# Side-chain choices in a minibinder against a DUF2971 protein

The surface covered by this binder was mostly helical, with aromatic and aliphatic side chains among charged ones, and with loops and short stretches of strand completing the site. It belonged to a DUF2971 domain-containing protein from Bacteroidota. All structures and binding outcomes described here were computed, not measured.

Target sequence: MYRTHPTFIIKKSIGQPIWRYMDFWKFLNLLETKSLWFSNAIGLGDNHEGVIPHFVLSQMLEQDKQKGNTSNEDLNNYLEKNLRFETLISSWRYAERESFAMWKMYSKDKTGIAIKTDFESLKKSFDKTERDIYIGEILYIDENNYYYTTSNMYFPFLTKLDYYSFENEIRCITSCGIDEEKCSKLIEVDINILIKEVFISPNTKPEFKKLLELLRREYYLNYEIKFSEVNDSWL

Starting binder, 75 residues: MTLEEIEARVAELHAEFGSDDDETDSAIFLILIDEVFANYDDPDEIDRQLRLVFRAVYRGFLVRNPVAREKARIL

Modelled complex:
């Protein structure tokens, strides 16, 4: 179920839509399994996920040298060897409207969809989930002006360099259990609460709406179906 | 069409594409959807045919995604 913690900040995404772009097969799998895909940090395709930035790590190692210990080095090794494998992440975006860049990035064919929801629905969709789910916005930092802490071990997974700030990312985060394999997982979610609107990618045939209507009936759902307005913006 | 006939059609299309990735499955799916809407007028028959198309193409996705396969009710 949803859990709060001071490290997990919800500020900019309150009152904005929250989006997830995916190909149709991933959407069908979400409906069929009633579970969201959570990638471990290694599986996210960026080898910097959960990595302490160099300019932060350099200061931490200098502190170790001054104190005559290896506390920060040991912590960084634990992060790289353990936490990056067992930390499970579902990535969403907060934005007022759909994004052409996100359609291209995450829905590369004519069968792409986007789920449009909100923070309250996202939060409530985990109410019956057995795992503790934390939700927080990414803090975008740069070497000239940053805040960084390891007081919560999830903080490295809630930070990105400012080069990524265009993403407007909000993350659902949990971890593998003690006896679980350290890999990506499908985590149960209330799809009826989660899925408020489904957008059909640009340049998709109108008949695709009938497909989404059939799926809505098949899985006893109530989502609203909309076509992307991206092409209409060129008219 | 029957499920068996649709599965045979899917296999044919995979052989023509020479691949079995997610993009190929999406292209095959669009082809089969077009065929359903072109060949059937009855809404109940269209619904039935679309369900068979889902089952036939979704199986390819499950082969590539073992975690999804473990939770899927279709298998």
């Amino acid at each position: 179920m949803y859990r709060t913690h001071p490290t997990f900040i919800i500020k900019k995404s309150i009152g904005q839509p929250i989006w997830r772009y995916m190909d149709f097969w991933k959407f069908l799998n979400l409906l069929e399994t009633k579970s969201l895909w959570f990638s471990n940090a290694i599986g996210l395709g960026d080898n910097h996920e959960g990595v302490i930035p160099h300019f932060v790590l350099s200061q931490m190692l200098e502190q170790d040298k001054q104190k005559g210990n290896t506390s920060n080095e040991d912590l960084n090794n634990y992060l790289e060897k353990n936490l990056r494998f067992e930390t499970l992440i579902s990535s969403w975006r907060y934005a007022e409207r759909e994004s052409f860049a996100m359609w291209k990035m995450y829905s590369k064919d004519k069968t792409g969809i986007a789920i449009k929801t909100d923070f309250e629905s996202l939060k409530k969709s985990f109410d019956k989930t057995e795992r503790d789910i934390y939700i927080g916005e990414i803090l975008y930092i740069d070497e000239n002006n940053y805040y960084y802490t390891t007081s919560n071990m999830y903080f490295p997974f809630l930070t990105k360099l400012d080069y990524y700030s265009f993403e407007n990312e909000i993350r659902c985060i949990t971890s593998c259990g003690i006896d679980e394999e350290k890999c990506s997982k499908l985590i149960e979610v209330d799809i009826n609460i989660l899925i408020k609107e489904v957008f059909i990618s640009p340049n998709t045939k109108p008949e695709f709406k009938k497909l989404l209507e059939l799926l809505r009936r098949e899985y006893y759902l109530n989502y609203e179906i909309k076509f992307s307005e991206v092409n209409d913006s060129w008219l | 069409m029957t499920l068996e006939e649709i599965e045979a059609r899917v296999a044919e299309l995979h052989a023509e594409f020479g691949s079995d990735d997610d993009e190929t499955d999406s292209a095959i799916f669009l082809i089969l959807i077009d065929e359903v809407f072109a060949n059937y007028d009855d809404p109940d028959e269209i619904d039935r045919q679309l369900r068979l198309v889902f089952r036939a193409v979704y199986r390819g996705f499950l082969v590539r995604n073992p975690v999804a396969r473990e939770k899927a009710r279709i298998l």

The binder engaged mainly through helices 2 and 3, helped by helix 4 and the tail after it. Each step made one replacement in the baseline, meaning the best binder up to that point.

## Step 1: F29→L

The call for F29→L was that predicted binding went sharply up. On helix 2, phenylalanine had rested against the target's F24, W25 and L211, and leucine kept the same partners. Elsewhere, binder S26 gained packing against target D109, while binder D22 lost its salt bridge to target K26. The smaller, more flexible leucine may have fitted this hydrophobic patch better, although the contacts alone did not explain so large a gain. L29 entered the baseline.

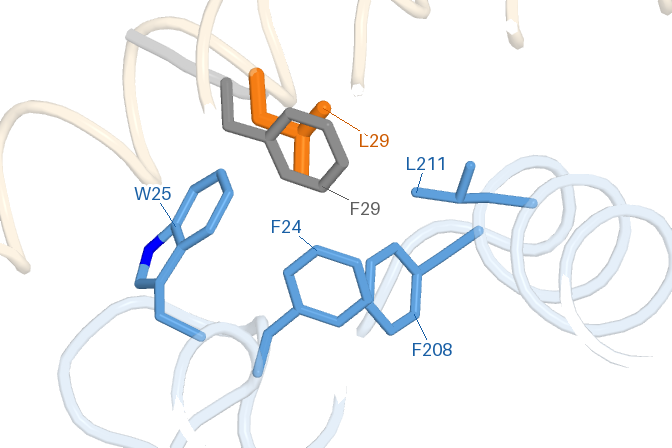
F29→L, with the old side chain in gray, the new one in orange, and target F24, W25, F208 and L211 in blue. The close-ups each come from a single predicted structure, whose polar contacts are dashed; a bond that most other predictions lack is treated as absent in the text.

## Step 2: Y58→E

Y58→E was worth a look, because it severely impaired predicted binding. The tyrosine, on helix 3, had lain against target W25, L28 and E32 and hydrogen-bonded to N29. The variant could not be placed reliably, so its contacts were unknown. Plausibly, glutamate removed a broad packing surface while bringing a negative charge near target E32. Y58 stayed.

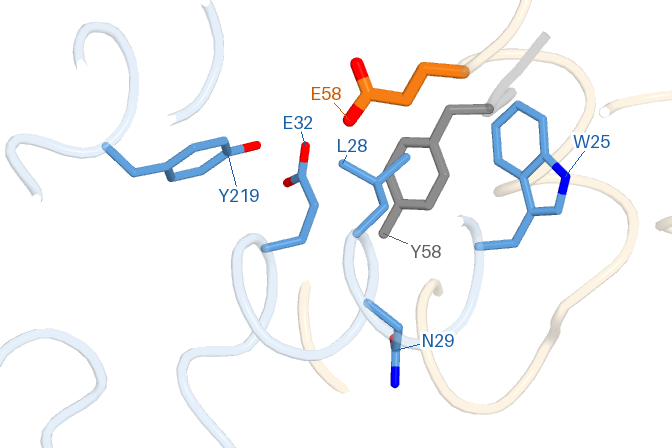
Y58→E beside target W25, L28, N29 and E32.

## Step 3: D34→W

Applied to this binder, D34→W was predicted to be highly detrimental. The aspartate on helix 2 had packed against target K205 and formed a salt bridge with it. No trustworthy arrangement of the complex emerged with tryptophan, but losing the charge pair and adding a bulky ring were both likely costs. The baseline kept D34.

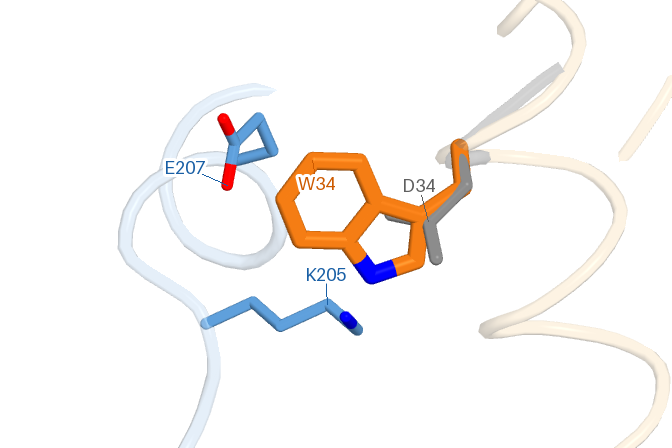
D34→W near target K205 and E207, with the variant laid onto the earlier design's pose.

## Step 4: L75→A

Basically, L75→A pushed modelled binding downward. This leucine at the tip of the binder's tail had only grazed target E218, and alanine made no lasting contact. So faint an interaction did not readily account for the decline. Leucine was retained.

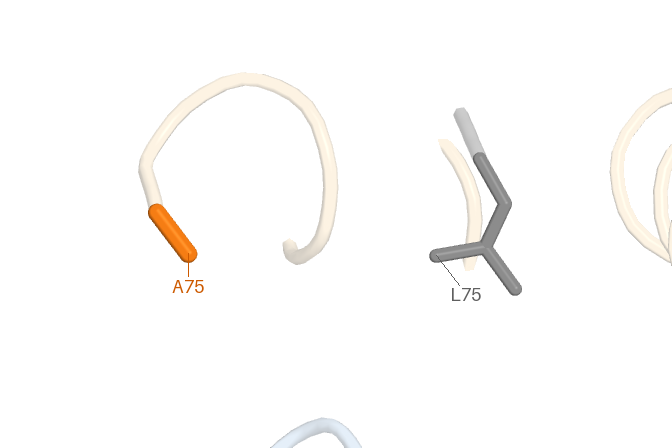
L75→A, with the old binder laid onto the new pose and no target residue close enough to draw.

## Step 5: R73→E

When R73→E was put into the binder, predicted affinity fell. This tail residue had hydrogen-bonded through its backbone to target E32, whereas glutamate merely brushed that residue. A backbone bond does not require arginine, so the effect was probably indirect: repulsion between the glutamates may have displaced the tail. The replacement was dropped.

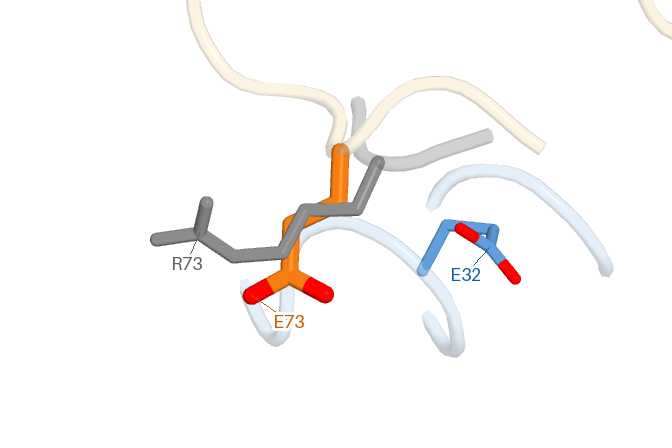
R73→E next to target E32.

## Step 6: F61→W

As a variant of the baseline, F61→W was predicted to be a stronger binder. From helix 3, phenylalanine had reached only target W25 in the baseline, while tryptophan also lay against K26 and N29. The larger indole ring apparently covered more of this target helix, where even polar side chains offer carbon atoms for packing. W61 was carried forward with L29.

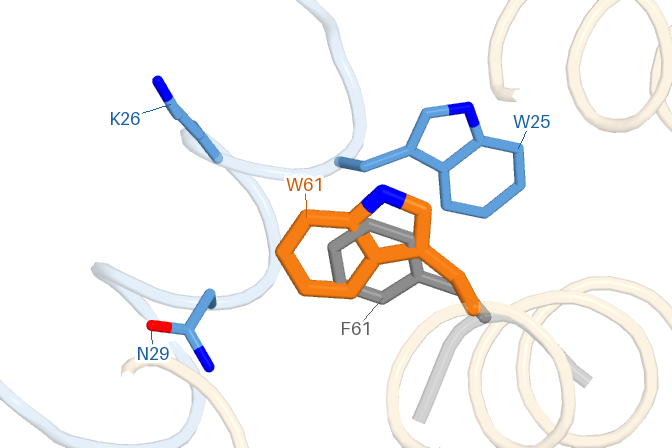
F61→W against target W25, K26 and N29.

## Step 7: V63→A

For V63→A, the call was that computed binding stayed about flat. Neither side chain at this helix 3 position held a contact with the target, which probably explained the indifference. Binder D22 picked up packing against target W25 without evident benefit. The baseline was unchanged.

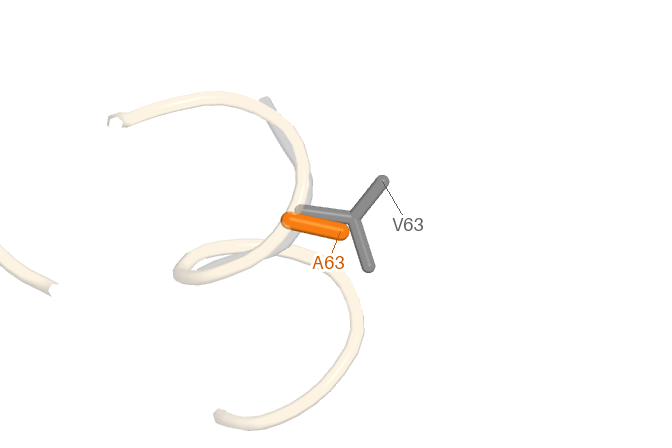
V63→A, with no target residue near enough to be shown.

## Step 8: S26→N

S26→N deserved attention because it weakened predicted binding. Serine on helix 2 had hydrogen-bonded to target W25, D109 and T111. Asparagine kept the bonds to W25 and T111 but lost touch with D109, and several contacts shifted elsewhere. Both residues are polar, so the result suggested that geometry mattered, with a short hydroxyl suiting this spot better than a longer amide. Serine remained.

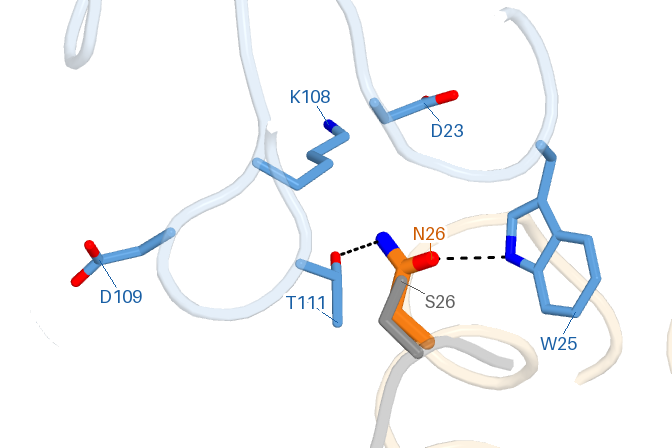
S26→N among target D23, W25, K108, D109 and T111.

## Step 9: L30→A

In this binder, L30→A was predicted to be very damaging. Leucine on helix 2 had leaned on T111 in a target loop, and alanine found no stable partner. Other contacts disappeared too, including binder L29 with target L211 and binder D47 with target L214. The leucine may therefore have helped seat the wider interface, and it was kept.

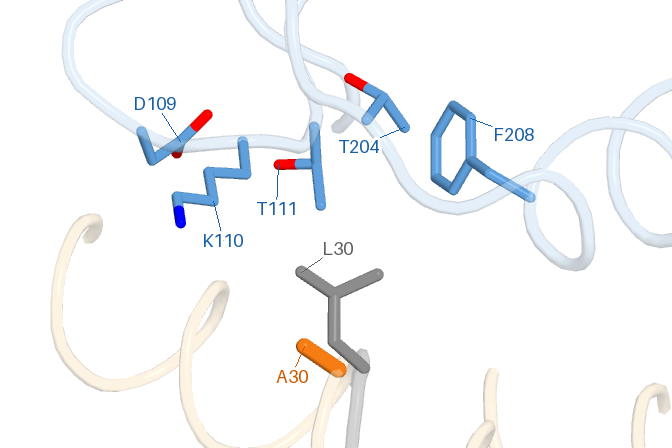
L30→A facing target K110, T111, T204 and F208.

## Step 10: F37→Y

F37→Y pushed predicted binding essentially nowhere. Phenylalanine on helix 2 had packed against target E207 and K210, and tyrosine kept only E207. These charged neighbours seemed to tolerate an added hydroxyl, and the lost K210 contact carried no clear net cost. F37 stayed in the baseline.

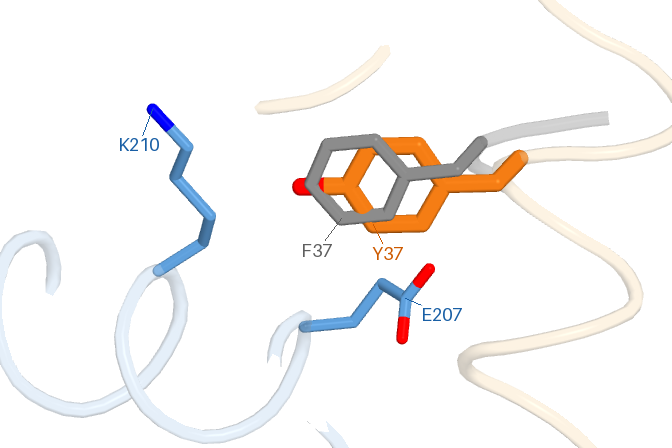
F37→Y alongside target E207 and K210.

## Step 11: S26→W

When S26→W went into the binder, computed affinity fell steeply. Tryptophan packed against target F24, K110, T111 and F208 and still hydrogen-bonded to T111, but serine's bonds to W25 and D109 were gone. Binder L30 also lost its hold on target T111. As with asparagine, a larger residue appeared to disturb a closely fitted polar network, and new packing did not compensate. S26 was retained.

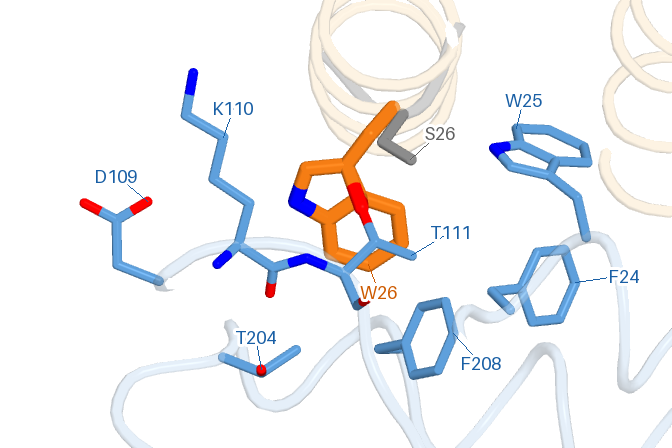
S26→W amid target F24, W25, D109, K110, T111 and F208.

## Step 12: L50→A

Compared with the baseline, L50→A was modelled as about an equally effective binder. Leucine on helix 3 had rested on target L214, which alanine only skimmed. Either that packing mattered little, or gains elsewhere offset it, such as hydrogen bonds from binder Y58 and the R73 backbone to target E32. The replacement was not adopted.

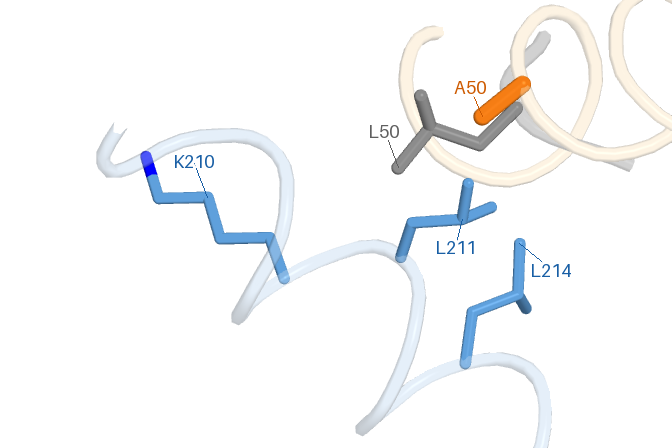
L50→A near target K210, L211 and L214.

## Step 13: L30→Y

The call on L30→Y was that predicted binding went far down. Where leucine had touched target T111, tyrosine also reached K110 and K205 and hydrogen-bonded to the K110 backbone. However, packing was lost between binder D34 and target K205, and between binder Y58 and target W25. Together with the alanine result, this pointed to a site suited to a medium-sized hydrophobic residue. L30 stayed.

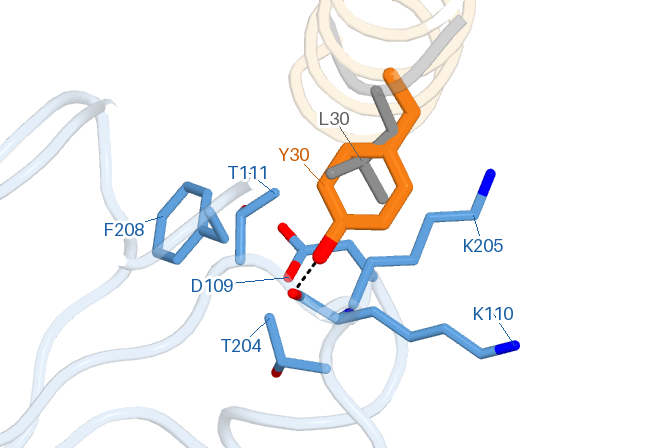
L30→Y with target K110, T111, K205 and F208.

## Step 14: F37→I

F37→I merited a look because it impaired modelled binding. Isoleucine kept target E207 and lost K210, but tyrosine had done the same without penalty, so that loss could not explain the result alone. Isoleucine branches next to the backbone and may have sat less comfortably on this helix. The baseline did not change.

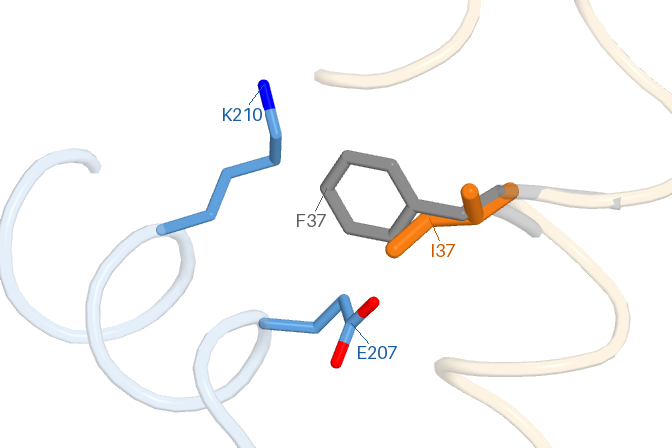
F37→I beside target E207 and K210.

## Step 15: F54→L

Applied to the baseline, F54→L was predicted to be beneficial. Phenylalanine on helix 3 had contacted target L28, L211, L214 and L215. Leucine kept L211 and L215, gave up the others and reached F24. Binder Y58 and the R73 backbone gained hydrogen bonds to target E32, while binder I33 left target E207. As at position 29, leucine may have settled more easily into the hydrophobic patch. L54 joined the baseline.

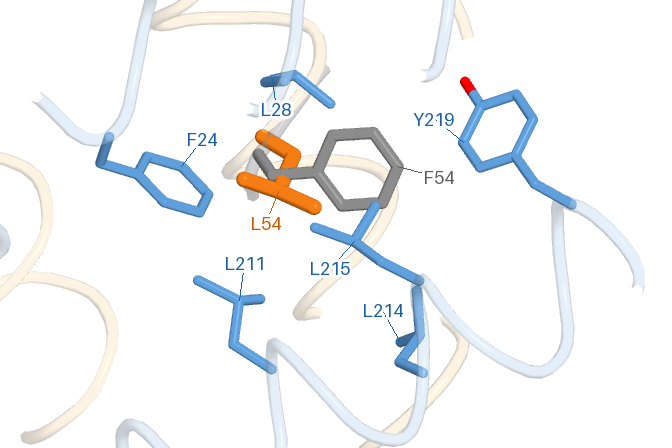
F54→L among target F24, L28, L211, L214 and L215.

## Step 16: F37→M

Basically, F37→M left expected binding about where it was. Methionine preserved phenylalanine's packing against target E207 and K210, suggesting that a long, unbranched side chain could stand in for the ring. The baseline kept F37.

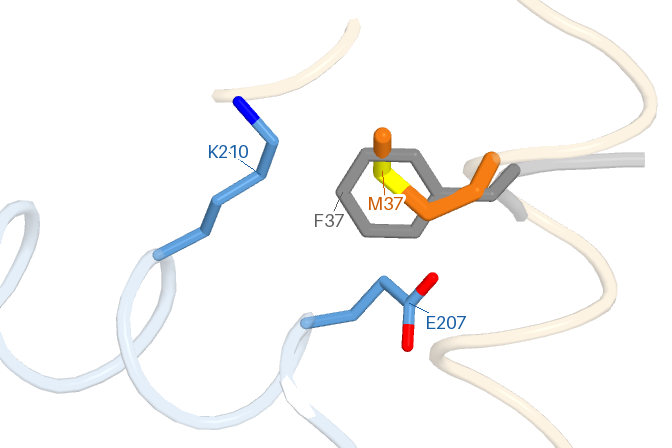
F37→M against target E207 and K210.

## The best design

The top-ranked design combined F29→L, F61→W and F54→L. It was predicted to bind far better than the start, and its interface was modelled with confidence.

Final sequence: MTLEEIEARVAELHAEFGSDDDETDSAILLILIDEVFANYDDPDEIDRQLRLVLRAVYRGWLVRNPVAREKARIL

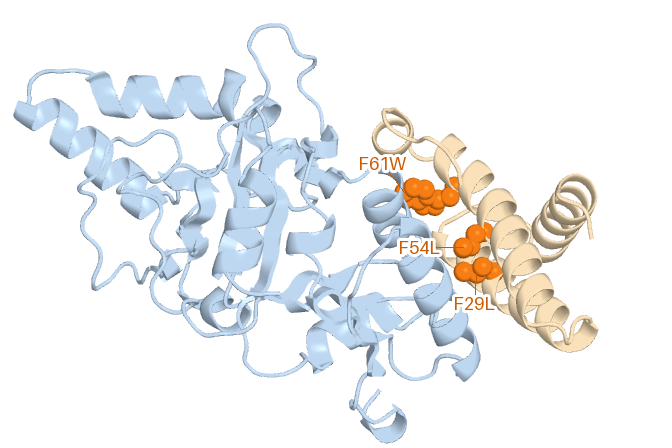
The final complex, with the target in pale blue, the binder in pale orange and side chains that differ from the start as orange spheres.

## What this target wants from a binder

On the hydrophobic patch around target F24 and L211, the predictions favored leucine over phenylalanine at binder positions 29 and 54. Along the target helix bearing W25 and N29, they favored large aromatics: tyrosine at binder position 58 and tryptophan at 61.

Facing the target's loops, the preferred binder residues were a small hydrogen-bonding serine at 26, a medium-sized leucine at 30, and an aspartate at 34 paired with target K205. Binder position 37 accepted phenylalanine, tyrosine or methionine, and positions 50 and 63 tolerated alanine.

The predictions argued against enlarging binder residue 26, making 30 much smaller or larger, and placing tryptophan at 34, isoleucine at 37 or alanine at 75. They also disfavored glutamate at binder positions 58 and 73, both close to the target's negatively charged E32.